Side-chain changes in a nanobody against a cyanobacterial ADP-ribosylglycohydrolase family protein

The target is an ADP-ribosylglycohydrolase family protein from Cyanophyceae, possibly a single domain of it: MRILPLVYNYKNVEFPELIQQVHDCSCITHGHLRSQMACGIYISIAICLLQGLEVKKAYLQGIENIQQIYSQEKYAGEISRFRKVLGGEIETLPVTRIHAGGYVLDTLEASLWCLLTTNSFAEAVLKAVNLGEDTDTTGAVTGGLAGIYYGIENLPKEWIEVIARKDDIVNLANRLQTAIW

The starting binder is a 125-residue nanobody: QVQLQESGGGTVQPGGSLKLSCSAAPEGSVFLYLMGWFRQAPGQEREFVAGIRLFYGTTYYADSVKGRFTISRDNAMNAVYLQMNSVKAEDTAVYYCAARRFYRSDYPASNFDYWGQGTQVTVSS

This is the structural model for those sequences.
């Protein structure tokens, strides 16, 4: 989750510069172009959620926005690997097509799928952890997007403490840093 | 660079059937979000006919062909087909295959990145 706070800087920098900051942050922990691209897509969608778009519209607008960066020749060798996400209908896939393994692309796909197929913060995170593989990482990445969308600060305090503790959120962010993201 | 190659055009009688094919080469080197068909009759603007999202299979049809034409794809995602049934004289046109790289919020012809050469379909008795 080190990259997620960068989403709050979207009003202060141009979109290409913000995506470069995301790639630089991702490079510290994961130096591969594919991991950088996954982080860029995640942040592009997170910005749209922060702007108040409905979850499906945020997904579609986020993947449309990122094309201004990832249509460049530099990314041509990797872009087709993101076809589940970039196809714009990931929420229509059956659970058998969603994997929560340690692979960065799987985590991106699973987090979006869980967010898009549920109607609350708790449902999204619970669905992510019930995928049965690297559930802590998938839960944390899903919780980042869901927290922005549902505004976790506006939930009753007792629900926040039952579902996620501040220490657990910090631990999830650290685990994301050491995991695929 | 993606190249689109149409085939299957020809002459068909009213009420008959025809199947158009379009292949993309080289396969797999570029992400393609959407492929589809446009047509242009003499003296008219090019108009949308049908489209399919390559990975998900979601289909789109112009009202004028809905129920008569079916768009489909190869499971390997290297080709798309337009099955034209119950054809009418007004279906006579040059049919163009087109492809779009990324999701866009609309369908105007200016949003497609690659175009085929076109194949003639003539509906006559």
């Amino acid at each position: 989750m080190r990259i997620l706070p960068l989403v709050y800087n979207y009003k202060n920098v141009e979109f290409p510069e913000l995506i470069q900051q995301v790639h630089d942050c991702s490079c510290i922990t994961h130096g591969h172009l594919r991991s950088q691209m996954a982080c860029g897509i995640y942040i592009s969608i997170a910005i749209c959620l922060l702007q108040g778009l409905e979850v499906k519209k945020a997904y579609l607008q986020g993947i449309e926005n990122i094309q201004q960066i990832y249509s460049q020749e530099k990314y041509a060798g990797e872009i087709s690997r993101f076809r589940k996400v970039l196809g714009g209908e990931i929420e229509t896939l059956p659970v058998t097509r969603i994997h929560a393994g340690g692979y960065v692309l799987d985590t991106l796909e699973a987090s979006l799928w869980c967010l898009l197929t549920t109607n609350s913060f708790a449902e999204a995170v619970l669905k992510a952890v019930n995928l049965g593989e690297d559930t802590d990482t998938t839960g944390a990445v899903t919780g980042g997007l869901a927290g922005i969308y549902y505004g976790i600060e506006n939930l009753p305090k007792e629900w926040i403490e039952v579902i996620a503790r501040k220490d657990d959120i910090v631990n999830l962010a650290n685990r994301l840093q050491t995991a695929i993201w | 660079q993606v190249q689109l190659q149409e085939s299957g055009g020809g002459t068909v009688q009213p009420g008959g059937s025809l199947k158009l094919s379009c292949s993309a080469a080289p396969e797999g080197s570029v992400f393609l979000y959407l492929m589809g068909w446009f047509r242009q009759a003499p003296g008219q603007e090019r108009e949308f006919v049908a489209g399919i999202r390559l990975f998900y299979g979601t289909t789109y049809y112009a009202d004028s062909v809905k129920g008569r034409f079916t768009i489909s794809r190869d499971n390997a995602m290297n080709a798309v087909y337009l099955q034209m049934n119950s054809v009418k004289a007004e279906d006579t046109a040059v049919y163009y295959c087109a492809a779009r790289r990324f999701y866009r919020s609309d369908y105007p012809a200016s949003n497609f990145d690659y175009w085929g050469q076109g194949t003639q379909v003539t509906v006559s008795s």

The site is mostly helical and runs from target L60 to about R97. Numbering is sequential along each chain and follows no antibody scheme. At the outset, the binder's CDR3 lies against target L60, I63, E64, Q67, S71 and I79. CDR1 covers target I79, S80, R83, L86 and G87, and CDR2 extends from target R83 and K84 to E89, I90 and L93. All structures here, and all verdicts on whether a mutation helps, hurts or leaves binding alone, come from computation rather than measurement. Each design is compared with the parent sequence, the best one up to that point.

Design 1. The mutations are S29D in CDR1 and T58S in CDR2. S29 only grazes target A76, while T58 hydrogen bonds to target E89. The pair is computed to be favorable and becomes part of the parent sequence. D29 now hydrogen bonds to target S80, and S58 keeps the bond to E89. A carboxylate is a good acceptor for a serine hydroxyl, so the new bond is a plausible source of the gain, although neither mutation is tried alone.

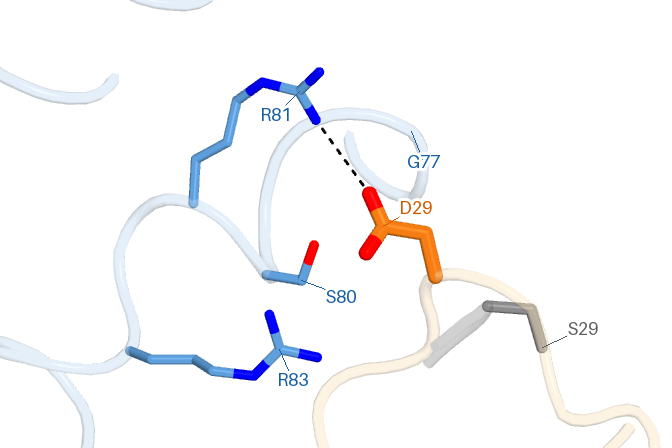
S29D near target S80, R81 and R83, with the old side chain in gray, the new one in orange and target residues in blue. Dashes in these pictures mark polar contacts in a single prediction; the text goes by what most predictions agree on, which may be fewer bonds.

Design 2. Y103W enlarges a CDR3 ring that rests against target L60, I63 and E64. The modelled interface deteriorates, so Y103 stays. Tryptophan touches the same residues, but over in CDR2, R53 loses a hydrogen bond that it makes in the parent to the backbone of target G87. The bulkier ring may shift how the nanobody sits without reaching any new partner.

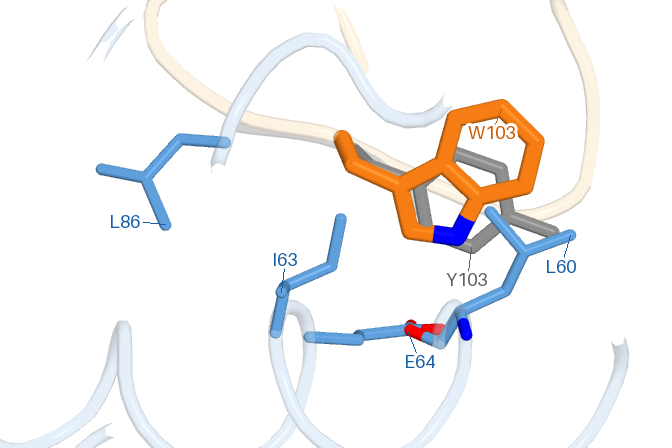
Y103W beside target L60, I63, E64 and L86.

Design 3. F31G in CDR1 and F102S in CDR3 replace two phenylalanines. F31 lies across target I79, S80, R83 and L86, and F102 meets target Q67, S71 and I79. This design is far less likely to bind, by the model, and is dropped. It cannot be placed reliably on the target, so there are no new contacts to read. Both rings converge on I79, and removing them probably strips out much of the hydrophobic center of the interface, though their shares cannot be separated.

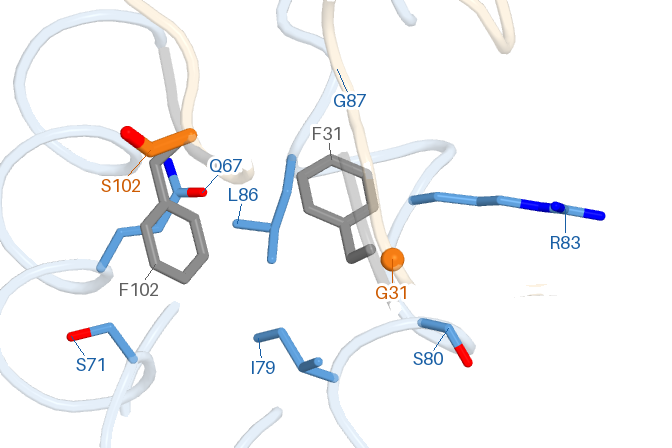
F31G and F102S, with target Q67, S71, I79, S80, R83 and L86.

Design 4. A109E puts a negative charge at a CDR3 position that has no consistent contact with the target. The change is computed to be about neutral, and the parent sequence stands. The glutamate finds no regular partner either, presumably because this part of the loop lies away from the site.

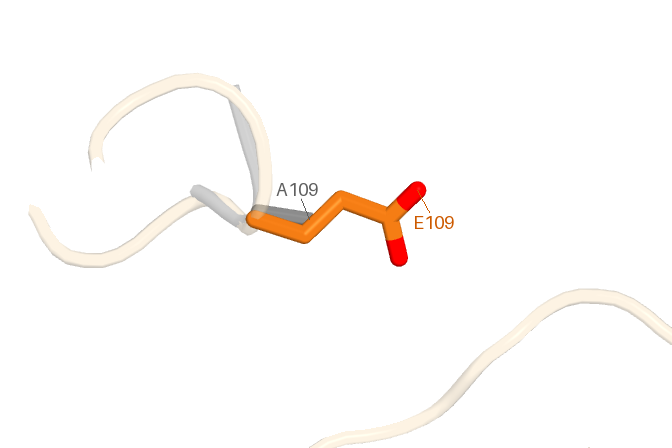
A109E, with no target residue near enough to be drawn.

Design 5. F102V on its own changes the CDR3 ring that spans target Q67, S71 and I79. The result is expected to be a weaker binder, and F102 is retained. Valine reaches Q67 but neither S71 nor I79. Being hydrophobic is apparently not enough here: the side chain also seems to need the length and breadth to bridge these residues.

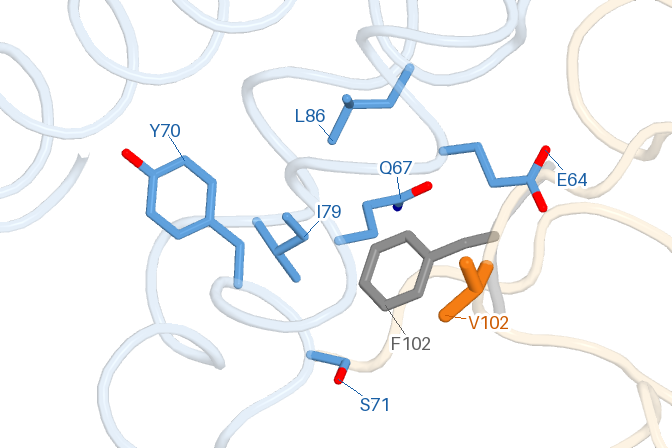
F102V among target Q67, Y70, S71 and I79.

Design 6. F55W in CDR2 is combined with R101N in CDR3. F55 leans on target R83 and K84, while R101 lies against target S71 and hydrogen bonds to its backbone. The combination is computed to be strongly unfavorable, and neither mutation is kept. No trustworthy binding geometry emerges. Tryptophan might crowd the two long basic side chains, or asparagine might be too short to reach S71, but the result does not distinguish these possibilities.

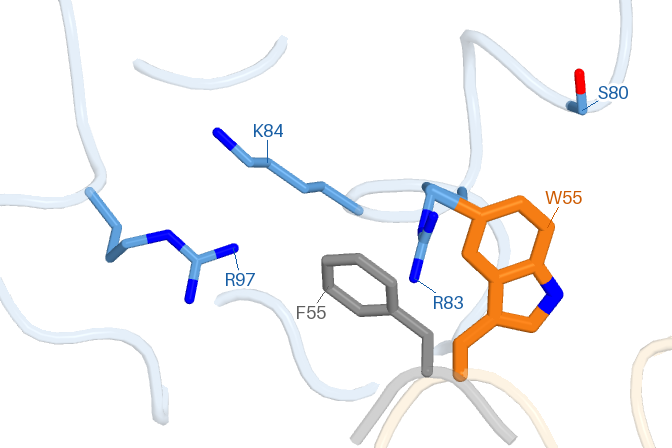
F55W next to target S80, R83, K84 and R97.

Design 7. R101K and R104L replace two CDR3 arginines. R101 holds the backbone of target S71, and R104 rests against target E64. By the model, the design is less likely to bind, and the parent is unchanged. K101 only brushes S71 and lacks the hydrogen bond, L104 still touches E64, and binder F102 picks up target Y70. Since lysine preserves the charge, the reach and bonding geometry of arginine may be what matters at 101. Losing a positive charge beside E64 could also contribute.

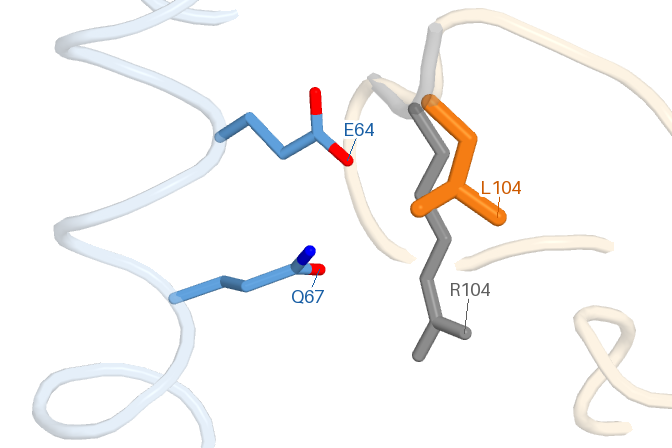
R104L with target E64 and Q67.

Design 8. Y33F removes the hydroxyl from a CDR1 ring that sits over target G87. The modelled interface improves, and F33 is carried forward. The ring still covers G87, and binder R53 gains a hydrogen bond to the backbone of target G88. Glycine leaves the main chain exposed to a flat ring, and dropping a hydroxyl with no evident partner on the target may let CDR1 and CDR2 settle more closely there.

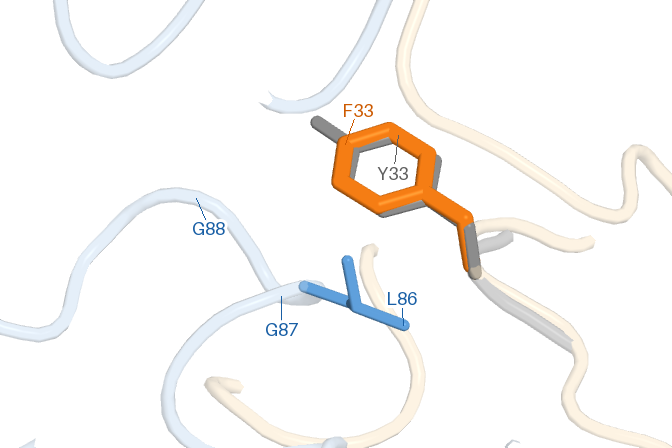
Y33F over target L86, G87 and G88.

Design 9. F33Y restores the hydroxyl to the ring over target G87, and N111Y changes a CDR3 residue with no lasting hold on the target. This pair is computed to be unfavorable and is set aside. Y33 touches G87 as before, and Y111 remains without a stable contact. The direction agrees with design 8, so the hydroxyl is the likelier cause, though an effect of N111Y is not excluded.

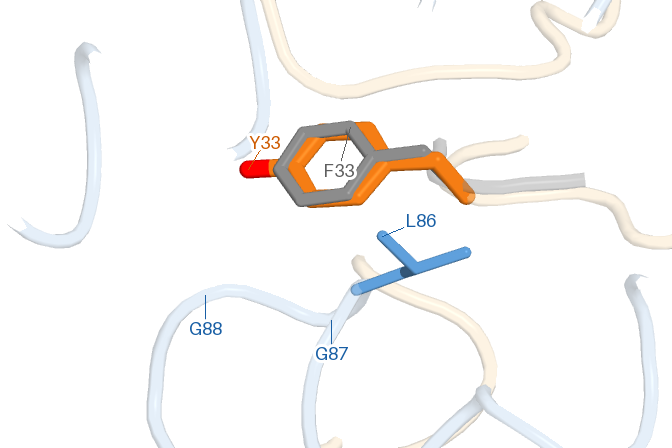
F33Y beside target L86, G87 and G88.

Design 10. R53N in CDR2 comes with R100M in CDR3. R53 lies against target E89, forms a salt bridge with it and hydrogen bonds to the backbone of target G87 and G88. R100 has no regular partner on the target. The design is expected to be a stronger binder and becomes the parent sequence. N53 hydrogen bonds to the G87 backbone and to E89, M100 makes no persistent contact, and binder R104 leaves target E64. With the salt bridge and the G88 bond gone, the contacts do not readily explain the gain. A short amide may be easier to hold in place than a flexible arginine, or M100 may help shape CDR3.

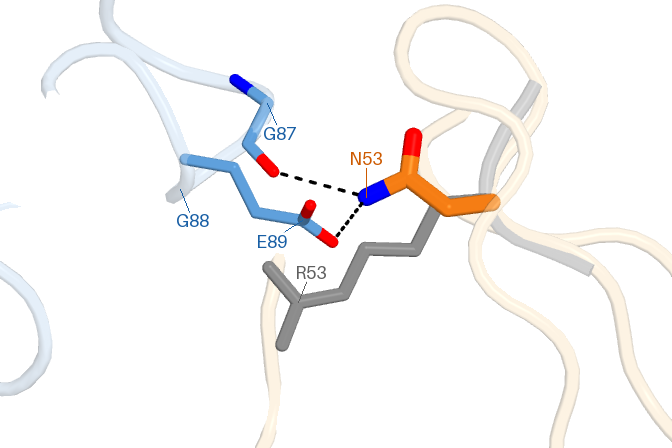
R53N with target G87, G88 and E89.

Design 11. F33I exchanges the CDR1 ring over target G87 for a branched aliphatic side chain. The modelled interface deteriorates, and F33 remains. I33 touches target L86 instead of G87. Binder Y60 gains a hydrogen bond to target E89, but D29 loses its bond to target S80 and Y103 comes away from target E64. Changes this widespread suggest that the flat ring helps set the position of the whole nanobody.

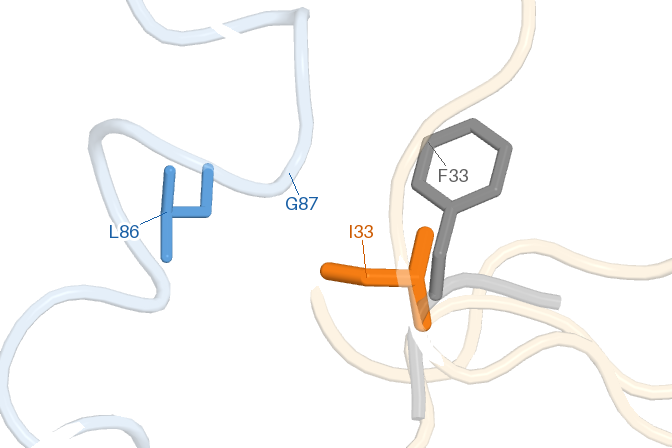
F33I near target L86 and G87.

Design 12. F33I is now paired with R101Q, changing the residues that cover target G87 and hold target S71. The model makes this design less likely to bind than the parent, and it goes no further. I33 touches target L86 and G87, while Q101 has no dependable contact. Binder Y60 again bonds to target E89, D29 again loses target S80, and Y103 gives up target E64 while gaining G87 and G88. Isoleucine alone was already unfavorable, so the cost of R101Q is unclear, but glutamine, like lysine, fails to make the S71 bond.

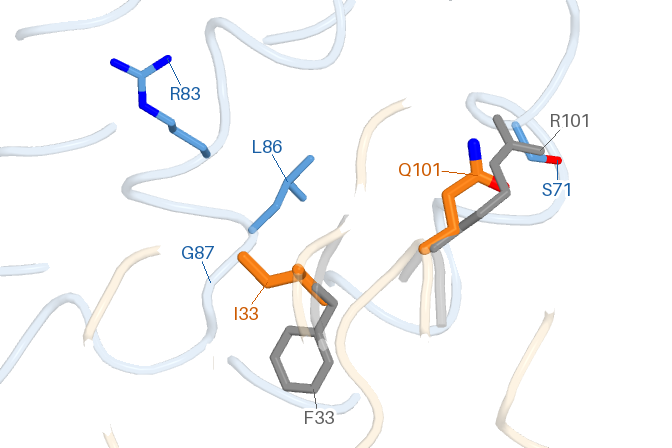
F33I and R101Q, with target S71, R83, L86 and G87.

Design 13. The mutations are F33R in CDR1 and Y56F in CDR2. F33 covers target G87. Y56 nestles among target K84, G87, E89, I90 and L93 and hydrogen bonds to the backbone of K84 and I90. A much weaker binder is expected, and both mutations are discarded. F56 keeps most of the packing but loses both hydrogen bonds and its contact with K84. R33 lies against G87 and bonds to its backbone, while binder Y60 and R104 gain target E89 and E64, respectively. The tyrosine hydroxyl probably anchors CDR2, although placing a charge at 33 may share the blame.

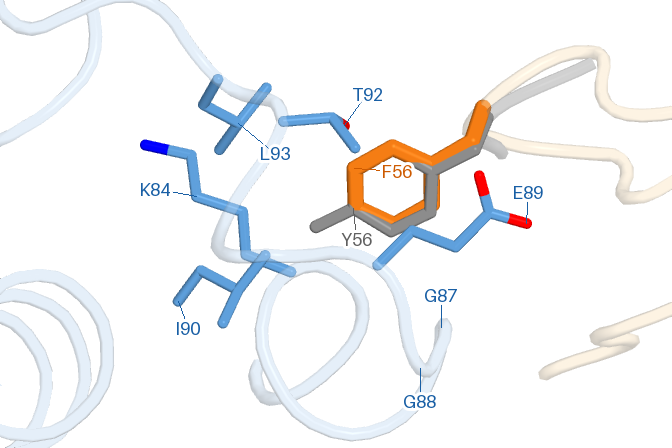
Y56F among target K84, G87, E89, I90 and L93.

Design 14. F102T and Y103R replace neighboring CDR3 rings, the first touching target Q67, S71 and I79 and the second target L60, I63 and E64. The pair is computed to be unfavorable, leaving the parent as it was. T102 reaches only E64 and Q67, and R103 only L60. Binder Y56 also loses its packing against target K84, and R104 loses a hydrogen bond it makes in the parent to target Q67. Threonine, like valine, seems too short to reach I79, and arginine is probably a poor cover for the nonpolar L60 and I63.

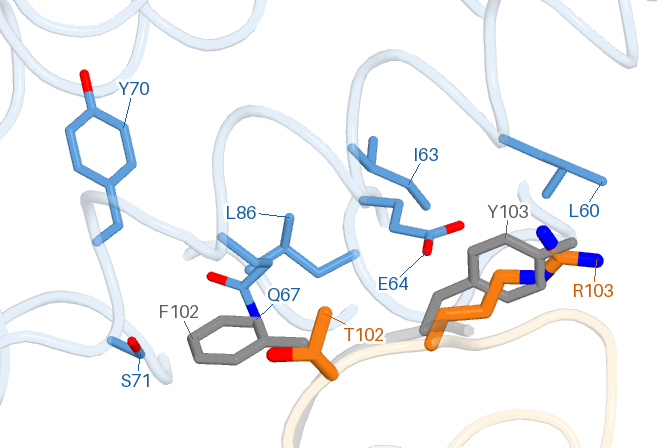
F102T and Y103R, with target L60, I63, E64, Q67 and S71.

Design 15. V30T in CDR1 and M100L in CDR3 alter two residues that do not consistently engage the target. Predicted binding is essentially unchanged, and the parent sequence is kept. T30 makes only glancing contact with target S80 and R83, and L100 has no regular partner. Both positions appear to tolerate replacements of similar size.

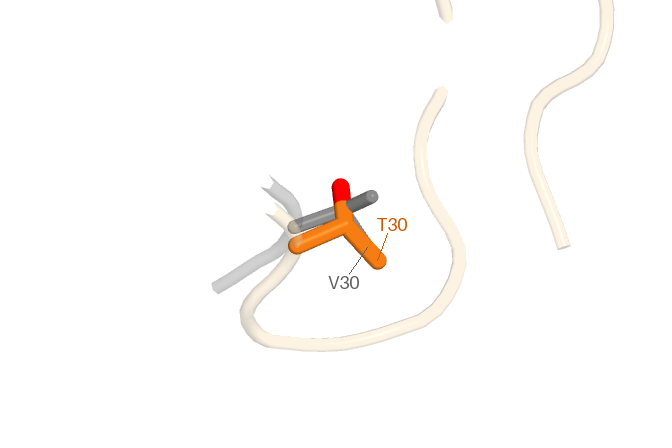
V30T, shown without target residues because none is close enough to draw.

The best design overall is design 10, which carries S29D, Y33F, R53N, T58S and R100M: QVQLQESGGGTVQPGGSLKLSCSAAPEGDVFLFLMGWFRQAPGQEREFVAGINLFYGSTYYADSVKGRFTISRDNAMNAVYLQMNSVKAEDTAVYYCAAMRFYRSDYPASNFDYWGQGTQVTVSS

Its interface is modelled with confidence, and it is expected to be a much stronger binder than the starting nanobody.

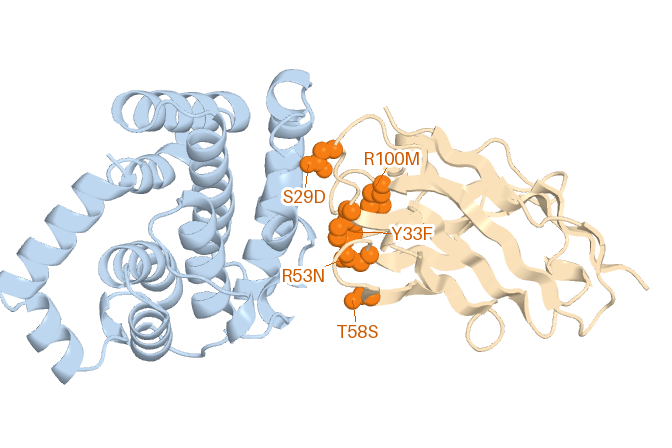
The final complex, with the target in pale blue, the binder in pale orange and side chains that differ from the start as orange spheres.

For this target, the predictions favor a band of aromatic side chains bordered by hydrogen bonds. Binder F31 and F102 meet at target I79, Y103 covers target L60 and I63, and F55 leans on target R83 and K84. The clearest preferences, each from a single mutation, are phenylalanine over valine at 102, tyrosine over tryptophan at 103, and phenylalanine over tyrosine or isoleucine at 33, facing target G87.

The evidence for F31, F55 and the polar contacts comes from paired mutations and is less certain. It favors tyrosine at 56, which bonds to the backbone of target K84 and I90, and arginine at 101, which bonds to that of target S71. Short polar residues appear to suit the rest: D29 at target S80, and N53 and S58 at target E89, where a salt bridge seems dispensable. R104 adds a bond to target Q67, while binder positions 30, 100 and 109 look more permissive. The predictions argue against shrinking the central rings, enlarging 103, adding a hydroxyl at 33, or giving up the backbone bonds made by 56 and 101.